Fitting an antibody to a HigA antitoxin

A phenylalanine sits on a helix of our target, a HigA-family addiction module antidote protein, in a site that also takes in a short loop and several acidic side chains. Our binder is an antibody Fv, with residues numbered sequentially along VH and VL. The structures here are computed, not measured, so every effect on binding is a prediction.

Target sequence: MSGSRTTTEDDGLLDNVHPGAILREDFLIGSDVPLEEVATGAGIARERLEALLACSAPVDANTDLRLARYFGISEGFFLGLQIDFDLEEERRAHGDELARIARRAA

Starting design: VH: QVQLQESGPGLVKPSQTLSLTCSFSGFSISTSWVRAGWIRQPSGKGLEWLAYINDDDIEYYNPSLKSRLTISKDTSKNQVSLKITSVTAADTAVYFCARDYDFVTDYWGQGTLVTVSS VL: DIQMTQSTSSLSASVGDRVTITCRASQRGKFLVAWYQQKPGKAVKLLIYYVSKLQSGVPSRFSGSGSGTDYTLTISSLQQEDFATYFCQQSSLNTSTFGQGTKLEIK

Predicted structure:
Amino acid sequence: MSGSRTTTEDDGLLDNVHPGAILREDFLIGSDVPLEEVATGAGIARERLEALLACSAPVDANTDLRLARYFGISEGFFLGLQIDFDLEEERRAHGDELARIARRAA
Amino acid sequence: QVQLQESGPGLVKPSQTLSLTCSFSGFSISTSWVRAGWIRQPSGKGLEWLAYINDDDIEYYNPSLKSRLTISKDTSKNQVSLKITSVTAADTAVYFCARDYDFVTDYWGQGTLVTVSS
Amino acid sequence: DIQMTQSTSSLSASVGDRVTITCRASQRGKFLVAWYQQKPGKAVKLLIYYVSKLQSGVPSRFSGSGSGTDYTLTISSLQQEDFATYFCQQSSLNTSTFGQGTKLEIK
């Protein structure tokens, strides 16, 4: 497990970081580009883009490749964010069960 | 080994144009997903991002300085250049060449001091 | 645009101490934050990217965390080679903004 989990002191864990939040806050915030231009330019259905930005839909490979092309970033950038999100959701939901899995003996 | 080397005039008079060049070795500025550009640091102050140019020649500028900045690249020489027009004493700084990959500035030059003085 | 503020300009600590350096964004958000080390006569060095990911070759005593407005760099057991100035950076597709820097002085 990486040591990259984010926390705040007395409130427990920070909200998990969905790839949609990164897209909204680090690609689109402060931008004058209308959402319809992003959807048309990336070839992503408007409804799908809205669900991603609302953090209610996952990034799949097709969406990753379209966003990578549109924004000029590496393929797999958003999928990597999705993997990190999914793993952290599982740790939060099933941490006790996972902790009981013993390392395979050599 | 990745290396970034700045070259600049040292001294520039007010109202003139400041020109900087960065030479890259150990990688190509045409590498996919790479942006190359410039960050400056006035004496005793923080860092200020100026501009990047990516592998598709898309240019990104600090909005507060955009009207005075021009970034360009020469892929045959593996170089990136910056011009700053109408300089004043506020443009006196150490200028760093930098490489950016997916919003990560993973390599920096040593910096070159440029002084704006009459 | 997002501004990053490092309110502590200078910090003194001893070898072995746990040190935390804070960077505050002008707006709440989930920002791509990186941390850099600057030493006199050396190139600036990337330590942490995407808030909490450790750059290859950086000692594991360095870690990062944060979200919303507050982002931190932590050095779990300070070493003599860690005296330097540390900068945070927020990066987006179209802009990049640095904090003012925090100078870490070792007693």
């Amino acid at each position: 497990m990486s040591g990259s989990r984010t926390t705040t002191e007395d409130d427990g864990l920070l909200d998990n970081v969905h790839p949609g939040a990164i897209l909204r806050e680090d690609f689109l915030i402060g931008s004058d580009v209308p959402l319809e231009e992003v959807a048309t330019g990336a070839g992503i259905a408007r409804e799908r883009l809205e669900a991603l930005l609302a953090c209610s839909a996952p990034v799949d490979a097709n969406t990753d490749l379209r966003l990578a092309r549109y924004f000029g970033i590496s393929e797999g950038f958003f999928l990597g964010l999705q993997i990190d999100f999914d793993l952290e959701e599982e740790r939060r939901a099933h941490g006790d069960e996972l902790a009981r899995i013993a390392r395979r003996a050599a | 080994q990745v290396q970034l080397q700045e070259s600049g005039p040292g001294l520039v008079k007010p109202s003139q144009t400041l020109s900087l060049t960065c030479s890259f070795s150990g990688f190509s500025i045409s590498t996919s997903w790479v942006r190359a550009g410039w960050i400056r640091q006035p004496s005793g102050k923080g860092l200020e991002w100026l501009a990047y140019i990516n592998d598709d020649d898309i240019e990104y500028y600090n909005p507060s300085l955009k009207s005075r900045l021009t970034i360009s690249k020469d892929t045959s020489k593996n170089q990136v250049s910056l011009k700053i027009t109408s300089v004043t004493a506020a443009d006196t700084a150490v200028y760093f060449c930098a490489r950016d990959y997916d919003f990560v500035t993973d390599y920096w030059g040593q910096g070159t001091l440029v002084t704006v003085s009459s | 645009d997002i501004q990053m503020t490092q309110s502590t300009s200078s910090l003194s600590a001893s070898v072995g101490d746990r040190v935390t350096i804070t960077c505050r964004a002008s707006q709440r958000g989930k920002f791509l934050v990186a941390w850099y080390q600057q030493k006199p006569g050396k190139a600036v060095k990337l330590l942490i990217y995407y808030v909490s990911k450790l750059q290859s070759g950086v000692p594991s005593r360095f870690s990062g965390s944060g979200s919303g407005t507050d982002y931190t760099l932590t050095i779990s057991s300070l070493q003599q080679e860690d005296f330097a100035t540390y900068f945070c950076q927020q990066s987006s597709l179209n802009t990049s903004t640095f904090g003012q820097g925090t100078k870490l002085e070792i007693k």

That phenylalanine, target F77, initially touches VH D102, VH F103 and VL Y50. Each round alters the current lead, the best design so far.

Round 1. Is the starting design a worse binder after VH S32L and VH W33G? Result: no, it is predicted to bind better. In CDR-H1, the tryptophan lies along target G72 through E75, a loop the glycine only grazes. The leucine settles against target G72 and I73, where serine had no lasting contact. Neither change can claim the credit alone, and both enter the current lead.

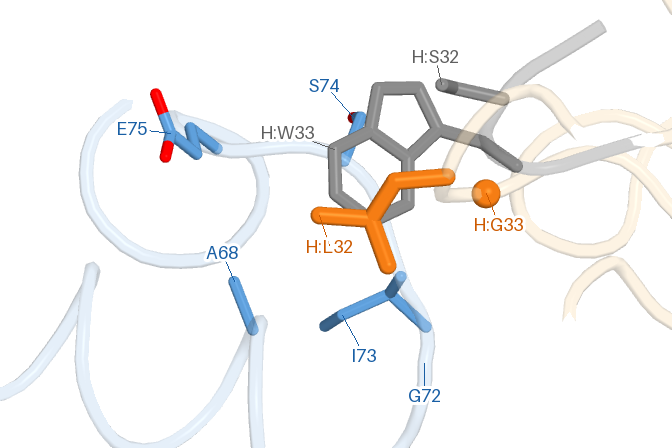
VH S32L and W33G beside target G72 through E75, with old side chains gray, new ones orange and target residues blue. In every panel, a dashed line is a polar contact in that particular model; the text counts only contacts that most of the models share.

Round 2. Does VH D102Q make the binder weaker or stronger? Result: far weaker, the prediction says. The CDR-H3 aspartate hydrogen-bonds to both the backbone and side chain of target S74 and rests against F77. The longer, neutral glutamine cannot be placed reliably, so its contacts are unknown.

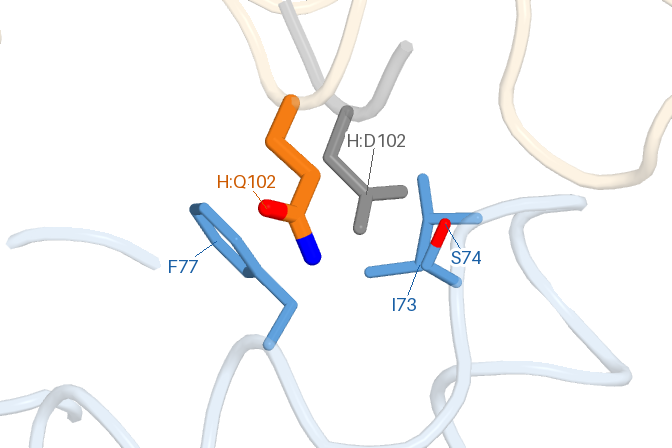
VH D102Q with target I73, S74 and F77.

Round 3. If built, would VL K53T beat the current lead? Result: probably not; it is expected to fall short. The CDR-L2 lysine forms a salt bridge with target D84. Short, uncharged threonine makes no stable contact, so the lost charge pair is the likely cost.

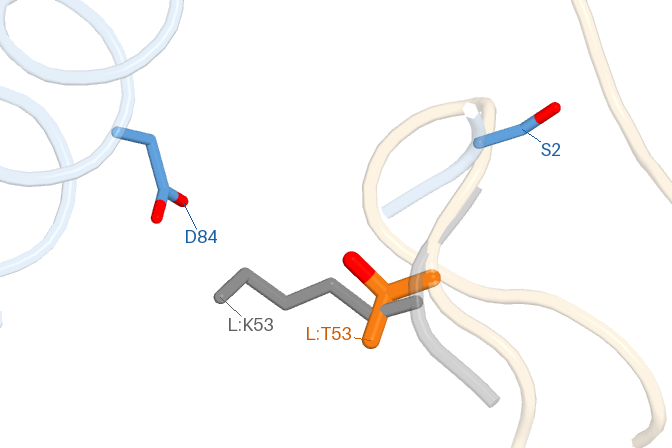
VL K53T with target S2 and D84.

Round 4. Is VL Y50V better, worse or the same? Result: worse in predicted binding. The CDR-L2 tyrosine leans on target F77, whereas valine only brushes L81. VL L32 picks up contact with target F77, but apparently cannot replace the aromatic ring.

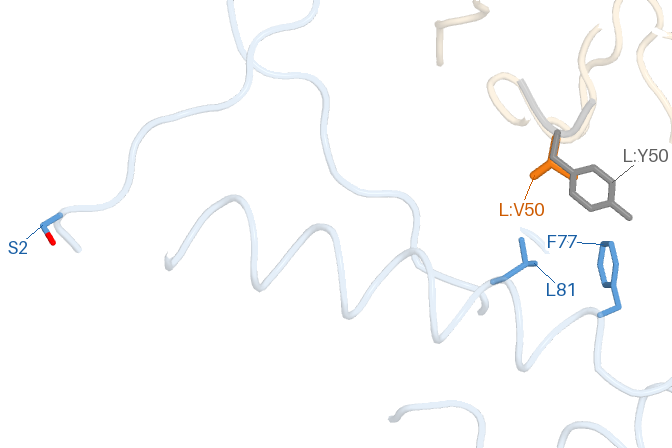
VL Y50V near target F77 and L81.

Round 5. Would VL V33L disrupt binding? Result: no, it enhances modelled binding and joins the current lead. Neither side chain at this CDR-L1 position keeps contact with the target. The pose shifts, however, and VL F31 gains packing against target I22 and a hydrogen bond from its own backbone to D26. The benefit may be indirect, through how the loop sits.

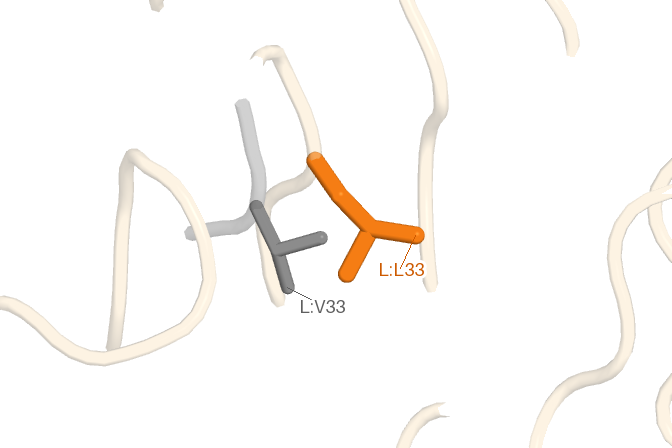
VL V33L, with no target residue close enough to draw.

Round 6. Is binding poorer after VL F31M? Result: no, it is predicted to be about the same, and the current lead stays. In a shifted pose, methionine keeps the contact with target I22 and the backbone bond to D26, trading L81 for V17. Another sizeable hydrophobic side chain seems to serve.

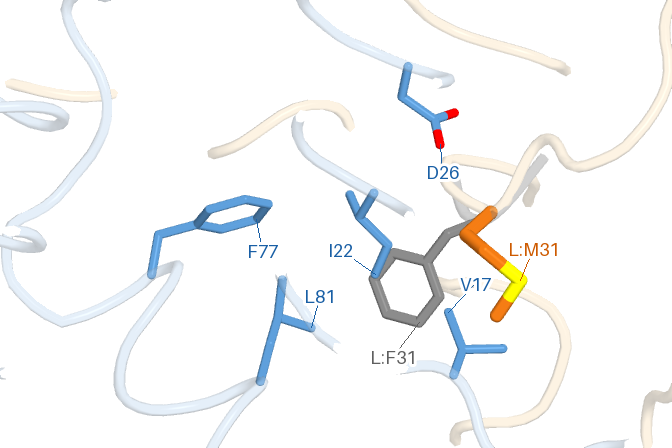
VL F31M among target V17, I22, D26 and L81.

Round 7. Might VL R28Y with VL F31G weaken or strengthen binding? Result: predicted binding weakens. In CDR-L1, the arginine only skims target E25, and tyrosine finds no steady partner. Glycine gives up the ring's packing against target I22 and L81, and the backbone bonds from VL positions 31 and 32 to target D26 disappear. That points toward F31G, though the pair does not isolate it.

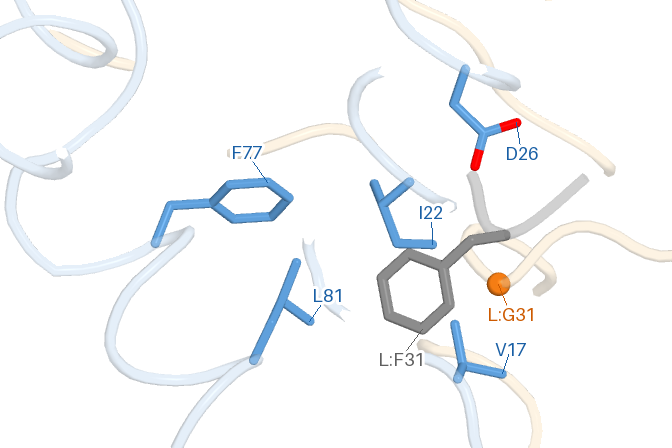
VL F31G among target I22, D26 and L81.

Round 8. Would a VH G33R variant outdo the current lead? Result: probably not; they come out even in the prediction. Arginine reaches target S74 and G76 as the pose shifts. VH L32 loses target G72 and I73, but new hydrogen bonds from VH D55 and Y60 to the same loop may compensate. Glycine stays.

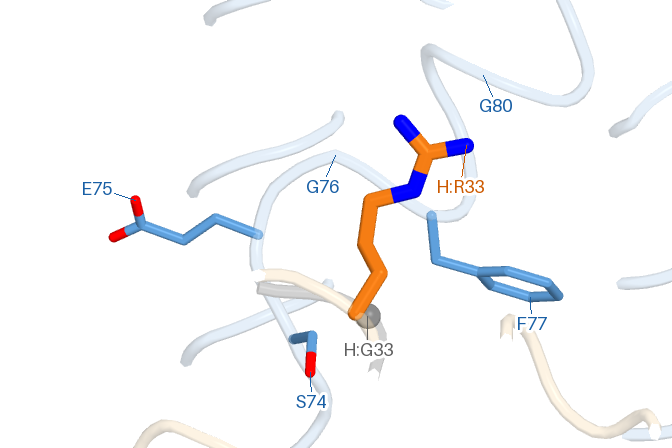
VH G33R near target S74 and G76, with the old binder laid onto the new pose.

Round 9. Is VH G33W better, worse or level? Result: computed binding is worse. Tryptophan covers target A68, G72, I73 and S74, much more than glycine does. Yet VH L32 loses target G72 and I73, and VH D102 loses target F77, suggesting that the ring crowds out useful neighbours.

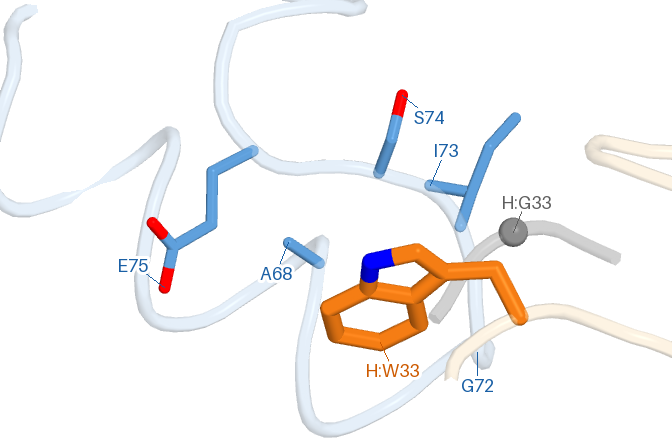
VH G33W beside target A68, G72, I73 and S74.

Round 10. Would VH L32D with VL S91D disturb binding? Result: yes, predicted binding falls sharply. The VH aspartate abandons leucine's packing against target G72 and I73 and hardly reaches S74. In CDR-L3, a serine without steady contact becomes an aspartate just touching target D26. Lost packing, repulsion between acids or both could be responsible.

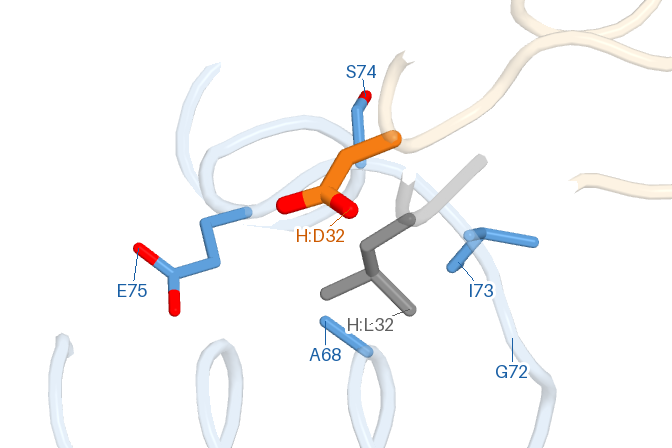
VH L32D beside target G72, I73 and S74.

Round 11. Does VH G33E leave a worse binder than the current lead? Result: yes, it is predicted to bind worse. Glutamate presses against target I73 and S74, which glycine only grazes, and the pose shifts. VH L32 again loses its packing, and this time the polar contacts gained elsewhere seem insufficient.

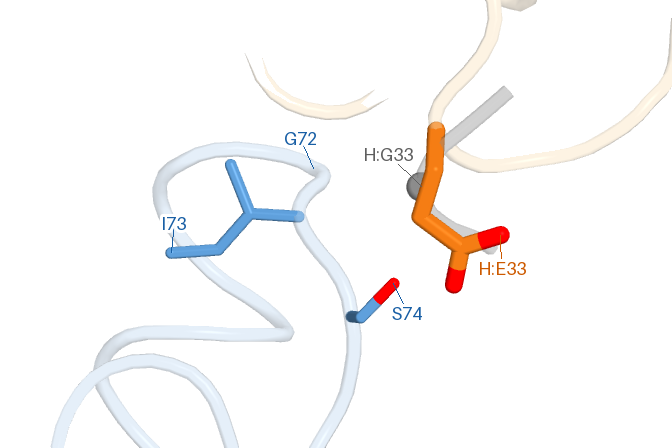
VH G33E beside target G72, I73 and S74.

Round 12. Do VH L32R and VL V51T make a weaker binder or a stronger one? Result: weaker, as modelled. Arginine keeps contact with target G72 and I73 but brings its positive charge near target R69. The CDR-L2 position has no steady contact before or after. Repulsion is plausible, though this pair cannot assign blame.

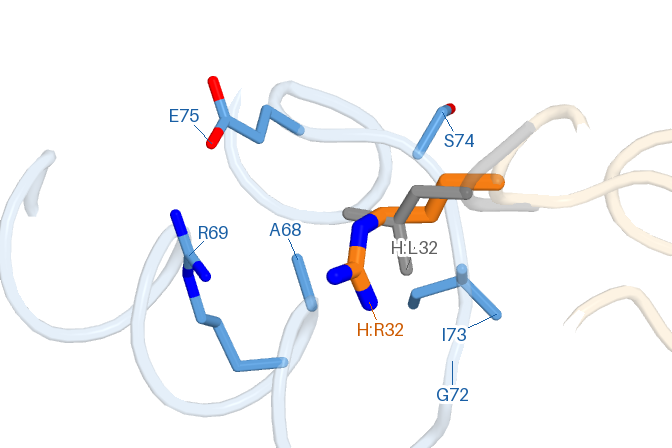
VH L32R near target R69, G72 and I73.

Round 13. If made, would VH D102M beat the current lead? Result: probably not; it is expected to fall far short. Methionine still lies against target S74 and F77, but both hydrogen bonds to S74 vanish and the pose shifts. Filling the space appears not to be enough.

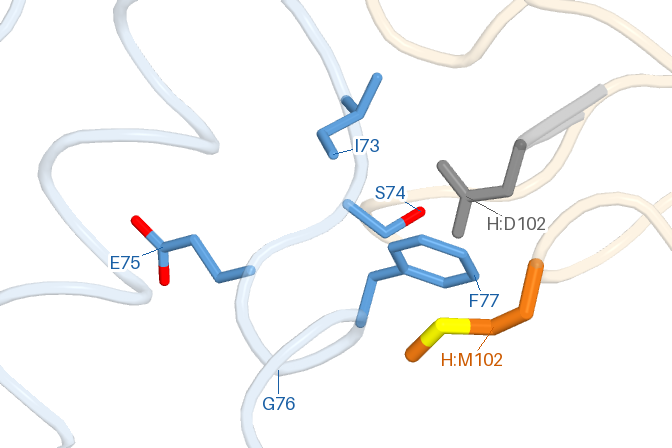
VH D102M with target S74 and F77.

Round 14. Is VH L32R alone better, worse or the same? Result: worse in the prediction. Packing moves from target G72 and I73 to I73 and S74, and the arginine again approaches target R69. This change is therefore harmful without VL V51T, probably because like charges meet.

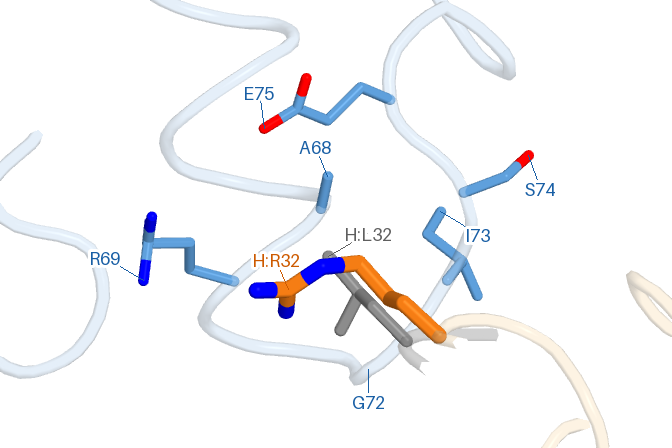
VH L32R near target R69, I73 and S74.

Round 15. Would VL G29Y with VL L93N disrupt binding? Result: no, modelled binding looks undisturbed, and the current lead stands. The CDR-L1 tyrosine, like glycine, only skirts target E25 and D26. In CDR-L3, asparagine loosens leucine's contact with target F71. Both positions may be tolerant, or their effects may cancel.

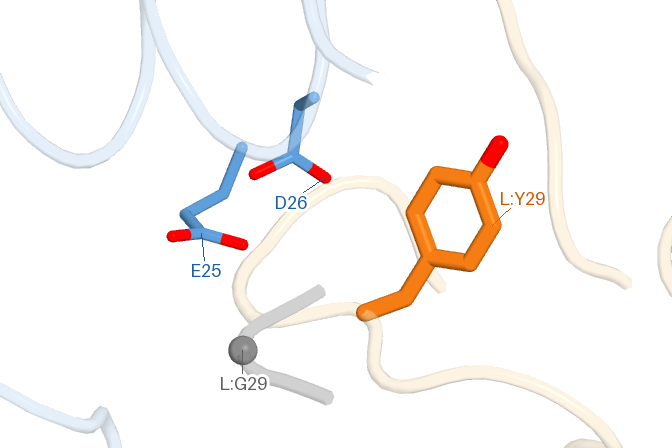
VL G29Y near target E25 and D26.

Round 16. Is the binder worse after VL L32F? Result: no, it is predicted to bind better, and the change is carried forward. The CDR-L1 leucine contacts target D26, while phenylalanine reaches I22, D26, F27 and F77. Its broad ring seems to span hydrophobic side chains that leucine leaves uncovered.

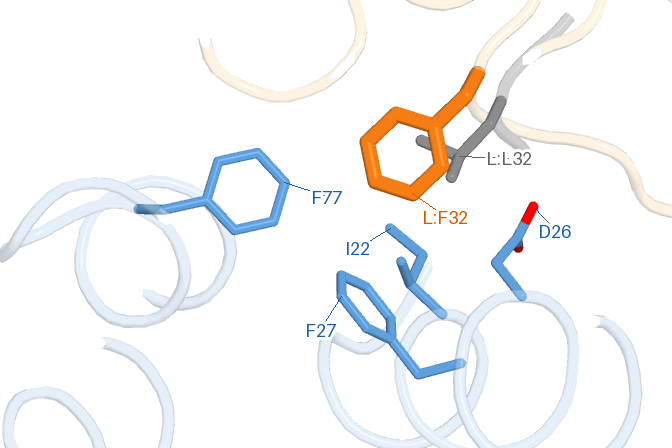
VL L32F among target I22, D26, F27 and F77.

Round 17. Might VH D102N make binding weaker, or stronger? Result: predicted binding is far weaker. Asparagine keeps both hydrogen bonds to target S74 and the contact with F77, so the contacts hardly explain the drop. One inference is that a charged carboxylate accepts those bonds more strongly than a neutral amide.

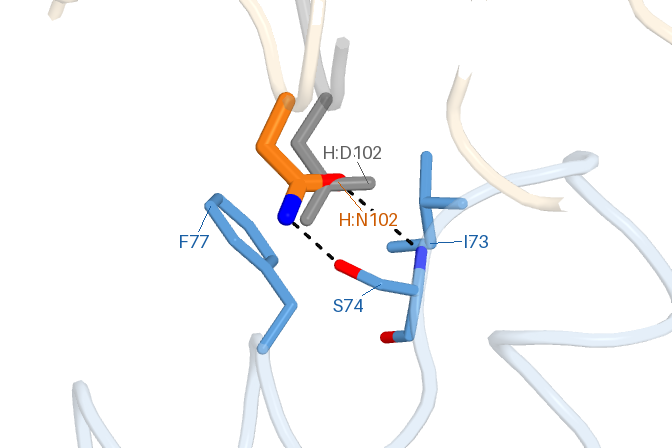
VH D102N with target I73, S74 and F77.

Round 18. Would a VH L32Q variant surpass the current lead? Result: probably not; they are predicted to be even, so leucine stays. Glutamine exchanges packing against target A68 and G72 for hydrogen bonds to the backbone of A68 and I73. A neutral polar side chain can apparently do the job by different means.

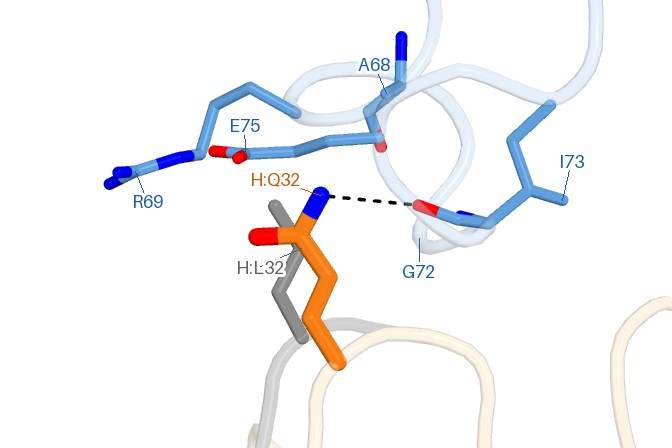
VH L32Q beside target A68, G72 and I73.

The best design overall comes from round 16 and carries VH S32L, VH W33G, VL L32F and VL V33L. It is predicted to bind far better than the start, with a confidently modelled interface.

Final design: VH: QVQLQESGPGLVKPSQTLSLTCSFSGFSISTLGVRAGWIRQPSGKGLEWLAYINDDDIEYYNPSLKSRLTISKDTSKNQVSLKITSVTAADTAVYFCARDYDFVTDYWGQGTLVTVSS VL: DIQMTQSTSSLSASVGDRVTITCRASQRGKFFLAWYQQKPGKAVKLLIYYVSKLQSGVPSRFSGSGSGTDYTLTISSLQQEDFATYFCQQSSLNTSTFGQGTKLEIK

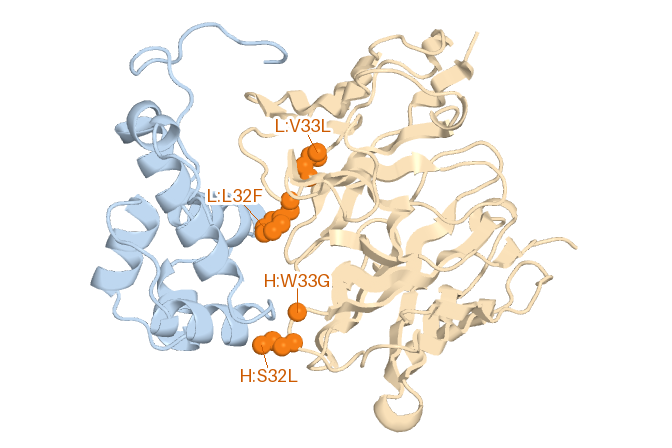
The final complex, with the target pale blue, the binder pale orange and side chains that differ from the start as orange spheres.

So what does this target want? The predictions favor aspartate at VH 102, bonded to target S74, and lysine at VL 53, paired with target D84. They favor aromatic rings at VL 32 and VL 50 against target F77, and phenylalanine or methionine at VL 31 against target I22, with leucine at VL 33 helping indirectly. VH F103 also covers target F27 and I73, though no round tests it.

Beside target G72, the predictions favor leucine or glutamine at VH 32, and glycine or arginine at VH 33. They argue against arginine at VH 32, tryptophan or glutamate at VH 33 and, less certainly, glycine at VL 31 or aspartates at VH 32 and VL 91. Above all, they argue against replacing VH D102, even with something as similar as asparagine.